Student: The target is a YacL family protein from Pseudoalteromonas. Its site combines a patch of strands with neighbouring helices and loops.

Target sequence: MEYQFIRDPIAGLKVRISDEQALIARWLNEELDKSEVAELVARCHMMTKGQPAWVRLGNEIRFTLNADEALFEAHALFQEGDDISQYADDALELDDHGLVAGCGFEDFVALLMAWQAFIAGK

Starting binder, a nanobody: DVQLVESGGGLVQPGGSLRLSCAASESGFRFSIMAWYRQGPGEQRELVAVISGSGLTQYADSVKGRFTISRDNAKNMVYLLMSNLRPEDTAVYYCNRFRREPWGQGTQVTVSS

Tutor: Structures and outcomes alike are computed here, not measured in a lab. Numbering is sequential along each chain, with no antibody scheme. Edited residues are always the binder's, and the partners they touch are the target's. Each step is compared with the reference, the best design so far.

Student: Phe31 in CDR1 rests against target Glu69, Leu71 and Gly102. Would Phe31 to Thr raise or lower binding?

Tutor: Neither; predicted binding is about the same, and the reference stays. Thr keeps only Leu71, which suggests the ring is dispensable here.

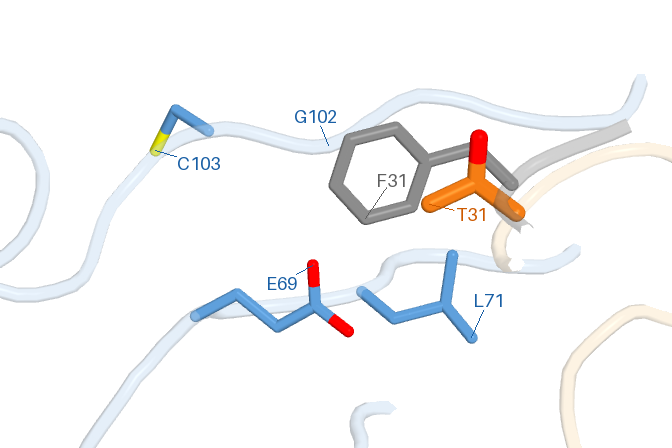
Phe31 to Thr beside Glu69, Leu71, Gly102 and Cys103, with the old side chain gray, the new one orange and target residues blue. Only one of the repeated predictions is pictured each time, with dashes for its possible hydrogen bonds; the text counts only contacts that most of the models share.

Student: Ser52 in CDR2 hydrogen-bonds to Glu73 and touches Phe78. What does Ser52 to Gly do to complex formation?

Tutor: It is predicted to favour it, so Gly52 enters the reference. Gly only grazes those residues, while binder Phe31 gains Cys103. Losing the side chain may let the loop settle better.

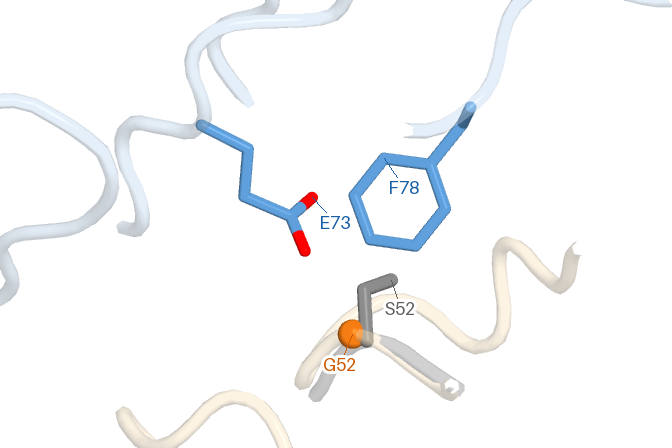
Ser52 to Gly beside target Glu73 and Phe78.

Student: Phe31 now touches Glu69, Gly102 and Cys103, and Ser54 in CDR2 hydrogen-bonds to Glu73. With Phe31 to Arg and Ser54 to Thr, is the complex more or less stable?

Tutor: Less stable, by prediction, so neither is kept. Arg31 forms a salt bridge with Glu69, and Thr54 retains the Glu73 bonds while adding Arg62, Thr64 and Leu71. These gains don't explain the decline.

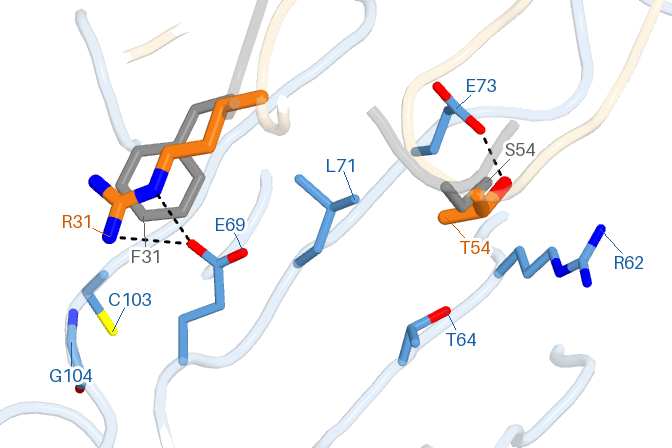
Phe31 to Arg and Ser54 to Thr near target Arg62, Glu69, Leu71 and Glu73.

Student: Leu56 in CDR2 lies against Arg62 and Phe78. Is Leu56 to Phe an upgrade or a downgrade?

Tutor: A large predicted downgrade, so Leu stays. No reliable bound arrangement emerges. Perhaps the rigid ring cannot fit where the branched leucine does.

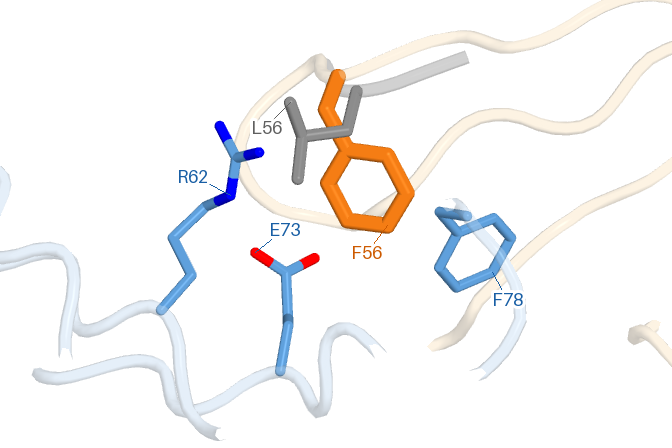
Leu56 to Phe beside target Arg62, Glu73 and Phe78.

Student: Ile33 in CDR1 touches Leu77 and Val100, while Thr57 in CDR2 only brushes Phe78. How do Ile33 to Leu and Thr57 to Phe affect the bound state?

Tutor: It is predicted to be stabilised, and both join the reference. Leu33 adds Phe78 and Leu99, probably fitting this hydrophobic patch better, whereas Phe57 stays peripheral. Binder Tyr59 gains a backbone hydrogen bond with Ile84, though binder Val50 and Gln58 lose Phe78.

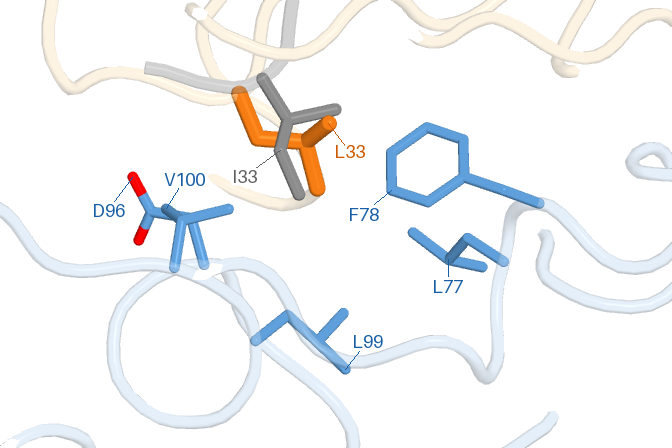
Ile33 to Leu among target Leu77, Phe78, Leu99 and Val100.

Student: Gly52 skims Glu73 and Phe78, and Leu56 meets Arg62 and Phe78. Do Gly52 to Asn and Leu56 to Ser weaken or strengthen binding?

Tutor: They greatly weaken predicted binding and are dropped. The binder cannot be placed with confidence. Crowding at 52 or lost hydrophobic contact at 56 could be responsible.

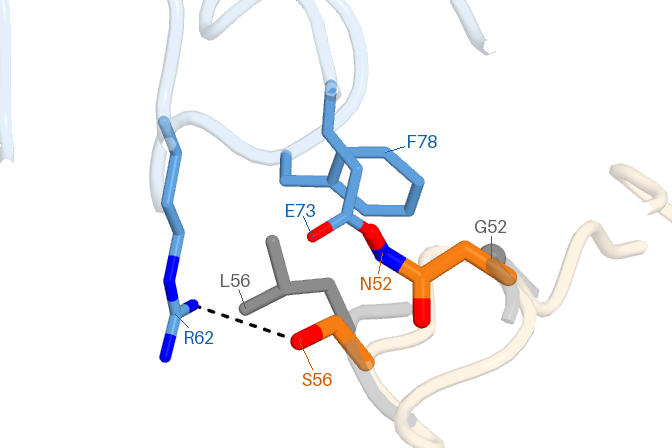
Gly52 to Asn and Leu56 to Ser near target Arg62, Glu73 and Phe78.

Student: Phe57 hardly reaches Phe78. Would changing Phe57 to Thr, its original residue, raise or lower binding?

Tutor: Neither is expected, so the reference keeps Phe57. Thr is equally peripheral, and contacts elsewhere shift both ways. This points to Leu33 as the source of the earlier paired gain.

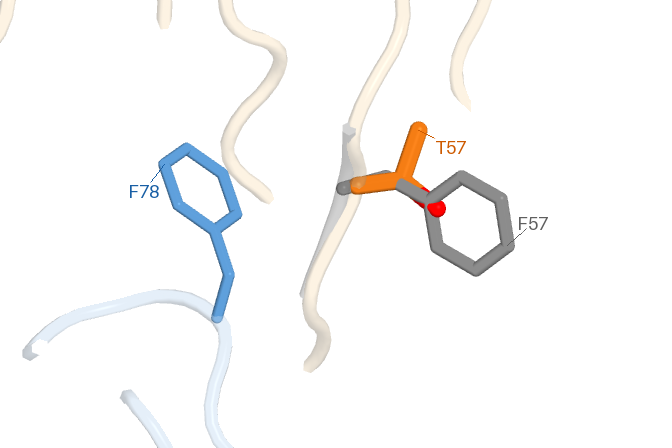
Phe57 to Thr beside target Phe78.

Student: Arg30 in CDR1 forms a salt bridge with Glu69, and Gly52 sits lightly by Glu73 and Phe78. What do you predict for complex formation with Arg30 to Asn and Gly52 to Asn?

Tutor: It is predicted to be strongly disfavoured, and the reference stands. Asn52 hydrogen-bonds to Glu73, but Asn30 has no lasting partner, and binder Phe31 slides from Gly102 and Cys103 towards Thr64, Leu65 and Asn66. Either the lost charge pair or the added bulk may displace the binder.

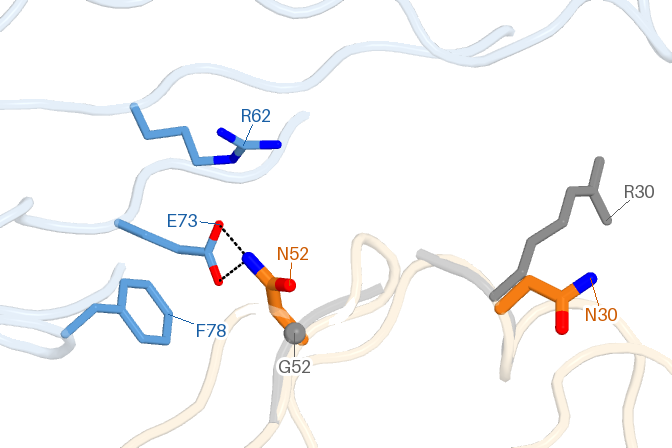
Arg30 to Asn and Gly52 to Asn with target Arg62, Glu73 and Phe78, the old binder overlaid on the new pose.

Student: Leu56 contacts Arg62 and Phe78, while Phe98 in CDR3 nestles among Leu77, Tyr87, Leu94, Asp95 and Leu99. Would Leu56 to Thr and Phe98 to Gly make the complex more or less stable?

Tutor: Far less stable in the prediction, so both are discarded. There is no trustworthy pose to inspect, but both edits remove hydrophobic surface, a plausible cause.

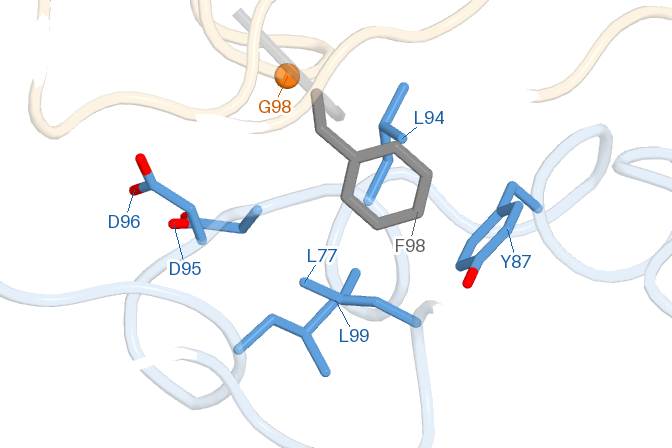
Phe98 to Gly among target Leu77, Tyr87, Leu94 and Leu99.

Student: Leu33 sits against Leu77, Phe78, Leu99 and Val100. Is Leu33 to Pro an upgrade or a downgrade?

Tutor: A steep computed downgrade, and Leu remains. The binder finds no convincing placement. Proline has less reach and no backbone NH, so it may spoil both the packing and the local fold.

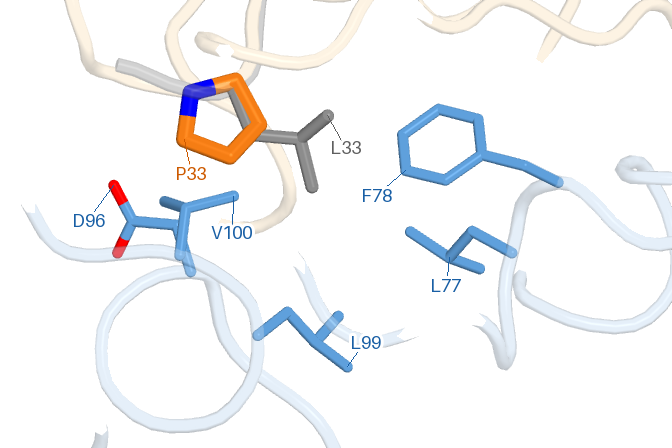
Leu33 to Pro overlaid on the earlier pose, near target Leu77, Phe78, Leu99 and Val100.

Student: Gln58 in CDR2 hydrogen-bonds to the backbone of Gln79 and touches Ile84. How would you describe the effect of Gln58 to Phe on the bound state?

Tutor: It is predicted to be sharply destabilised, so Gln stays. The arrangement becomes uncertain. A phenyl ring cannot supply that hydrogen bond and may also be too bulky.

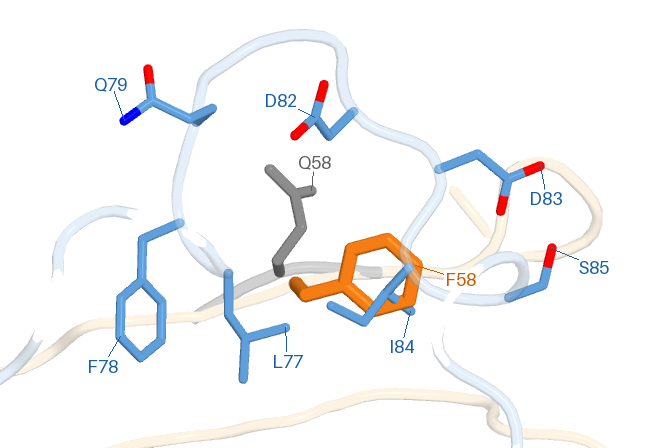
Gln58 to Phe overlaid on the earlier pose, near target Phe78, Gln79 and Ile84.

Student: Gly53 in CDR2 makes a backbone hydrogen bond to Glu73. Arg99 in CDR3 bonds to the backbones of Asp89, Leu92 and Leu94. Do Gly53 to Pro and Arg99 to Lys weaken or strengthen binding?

Tutor: They greatly strengthen predicted binding, and both enter the reference. Pro53 lies against Leu71, Glu73 and Val100, while Lys99 bonds to the Tyr87 and Asp89 backbones and touches Asp95. Binder Arg97 gains a hydrogen bond to target His97, and binder Phe98 a backbone bond with Asp96. Proline may stiffen CDR2 while adding nonpolar contact, and lysine may reseat CDR3, but their contributions cannot be separated.

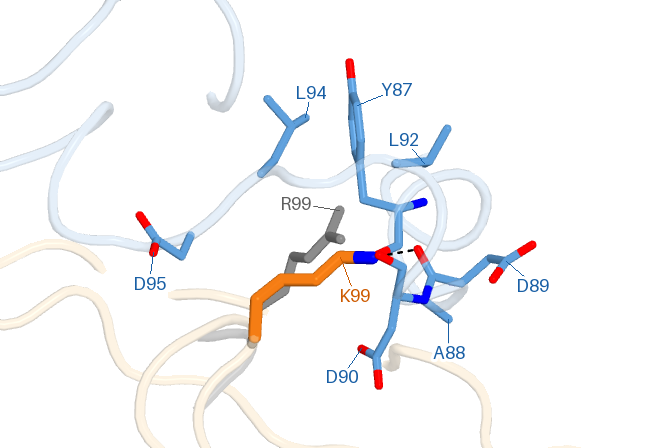
Arg99 to Lys near target Tyr87, Asp89, Leu94 and Asp95.

Student: Ser54 bonds to Glu73 through backbone and side chain, and Leu56 leans on Arg62 and Phe78. Would Ser54 to Ile and Leu56 to Arg raise or lower binding?

Tutor: Lower it, the prediction says, so neither is adopted. Ile54 adds packing but loses the side-chain bond. Arg56 forms a salt bridge with Glu73 yet sits near the positive target Arg62. Repulsion or the missing hydroxyl may outweigh the new contacts.

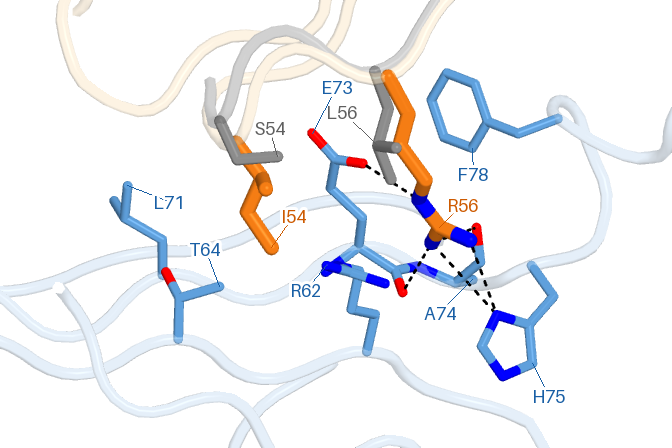
Ser54 to Ile and Leu56 to Arg near target Arg62, Glu73, His75 and Phe78.

Student: Arg30 pairs with Glu69, and Ser54 with Glu73. How does complex formation fare with Arg30 to Phe and Ser54 to Asn?

Tutor: It is predicted to be heavily disfavoured, leaving the reference unchanged. Phe30 touches Glu69 without a salt bridge, and the Asn54 side chain bonds to Thr64 instead of Glu73. Poorer pairing with either glutamate could account for it.

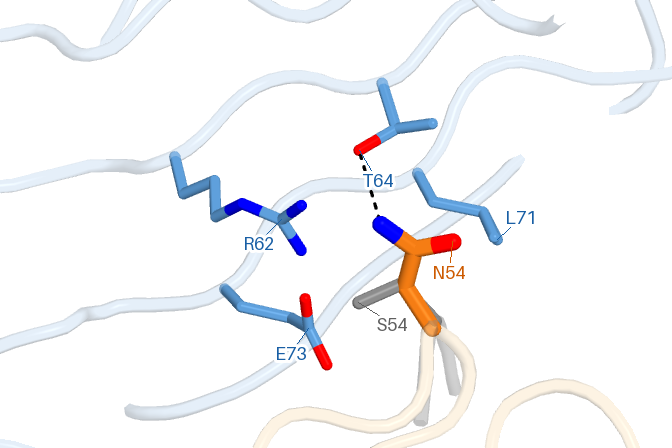
Ser54 to Asn among target Arg62, Thr64, Leu71 and Glu73.

Student: Beside Arg30's bridge to Glu69, Phe31 covers Glu69, Leu71, Gly102 and Cys103. With Arg30 to Asn and Phe31 to Ile, is the complex more or less stable?

Tutor: Much less stable, as modelled, so both are rejected. Asn30 scarcely reaches the target, Ile31 keeps only Gly102, and CDR3 loses bonds to Asp96 and His97. Since Thr is tolerated at 31 in an earlier background, the lost salt bridge is the likelier cause, though it isn't isolated.

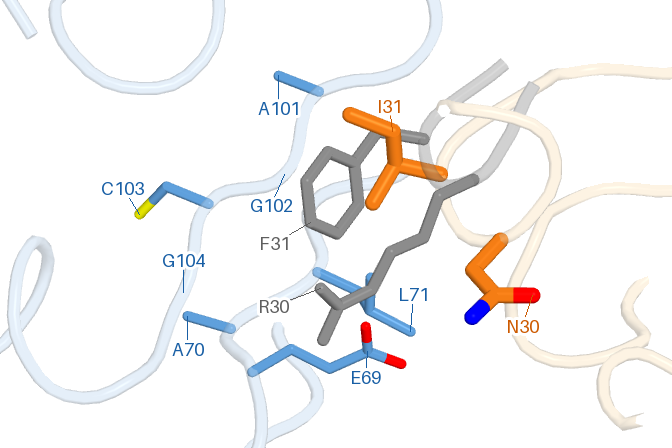
Arg30 to Asn and Phe31 to Ile near target Glu69, Leu71, Gly102 and Cys103.

Student: Pro53 contacts Leu71, Glu73 and Val100, next to Ser54's bonds with Glu73. Is Pro53 to Trp with Ser54 to Gln an upgrade or a downgrade?

Tutor: A predicted downgrade, and the reference holds. Both new residues bond to Glu69 and touch Leu71, abandoning Glu73. These larger side chains probably cannot sit in the same spot.

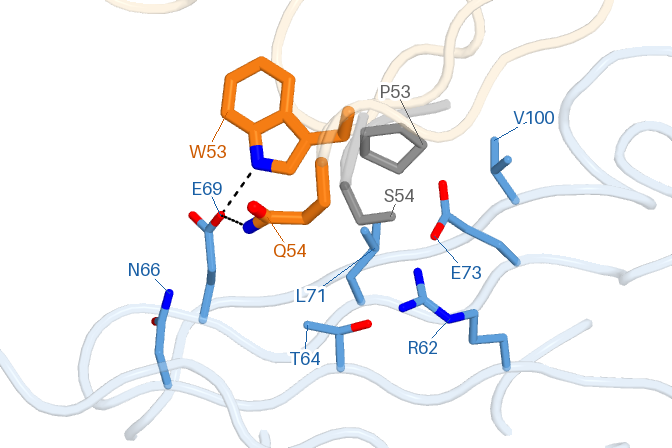
Pro53 to Trp and Ser54 to Gln near target Glu69, Leu71, Glu73 and Val100.

Student: Ser32 in CDR1 grazes Asp96 and Val100. Arg97 in CDR3 forms a salt bridge with Asp96 and hydrogen-bonds to target His97. Do Ser32 to Asp and Arg97 to Asp weaken or strengthen binding?

Tutor: They are expected to weaken it severely and are not kept. No dependable complex is found. Negative charges near Asp96 plausibly replace attraction with repulsion.

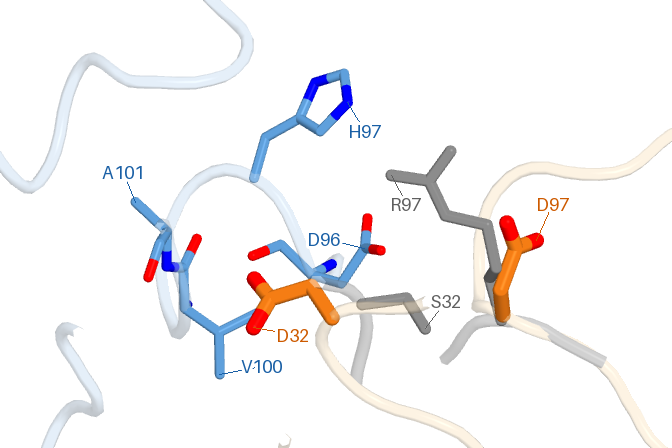
Ser32 to Asp and Arg97 to Asp overlaid on the earlier pose, near target Asp96, His97 and Val100.

Student: Which design comes out best overall?

Tutor: The one carrying Ile33 to Leu, Ser52 to Gly, Gly53 to Pro, Thr57 to Phe and Arg99 to Lys. It is predicted to bind far better than the start, with a confidently modelled interface.

Its sequence: DVQLVESGGGLVQPGGSLRLSCAASESGFRFSLMAWYRQGPGEQRELVAVIGPSGLFQYADSVKGRFTISRDNAKNMVYLLMSNLRPEDTAVYYCNRFKREPWGQGTQVTVSS

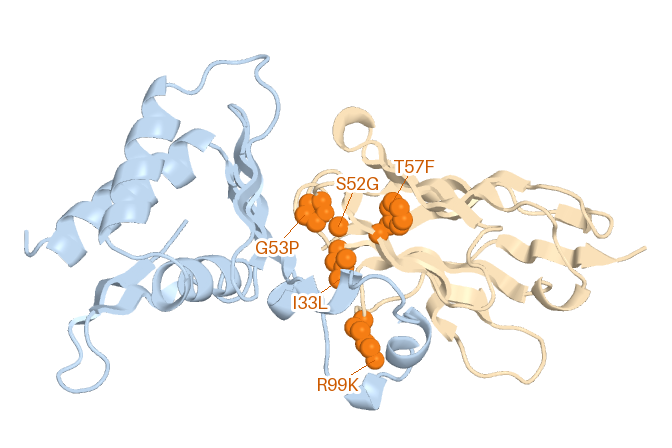
The whole final complex, with the target pale blue, the binder pale orange and side chains that differ from the start as orange spheres.

Student: So what does this target want from a binder?

Tutor: The predictions favour a hydrophobic centre, with binder Leu33, Leu56 and Phe98 covering target Leu77, Phe78, Tyr87, Leu99 and Val100. In CDR2 they favour a compact Gly52, Pro53, Ser54 turn against target Glu73, plus the polar Gln58 reaching the Gln79 backbone. Around these, positive side chains suit the acidic surface: binder Arg30 at Glu69, Arg97 and Arg100 at Asp96, and Lys99 by the Tyr87 and Asp89 backbones. Binder position 57 accepts Thr or Phe, as does 31 in the starting design.

They disfavour aromatic rings at binder positions 56 and 58, and proline at 33. With less certainty, because the edits come in pairs, they also argue against enlarging 52 or 54, shrinking 56 or 98, removing Arg30, or placing like charges beside target Arg62 or Asp96.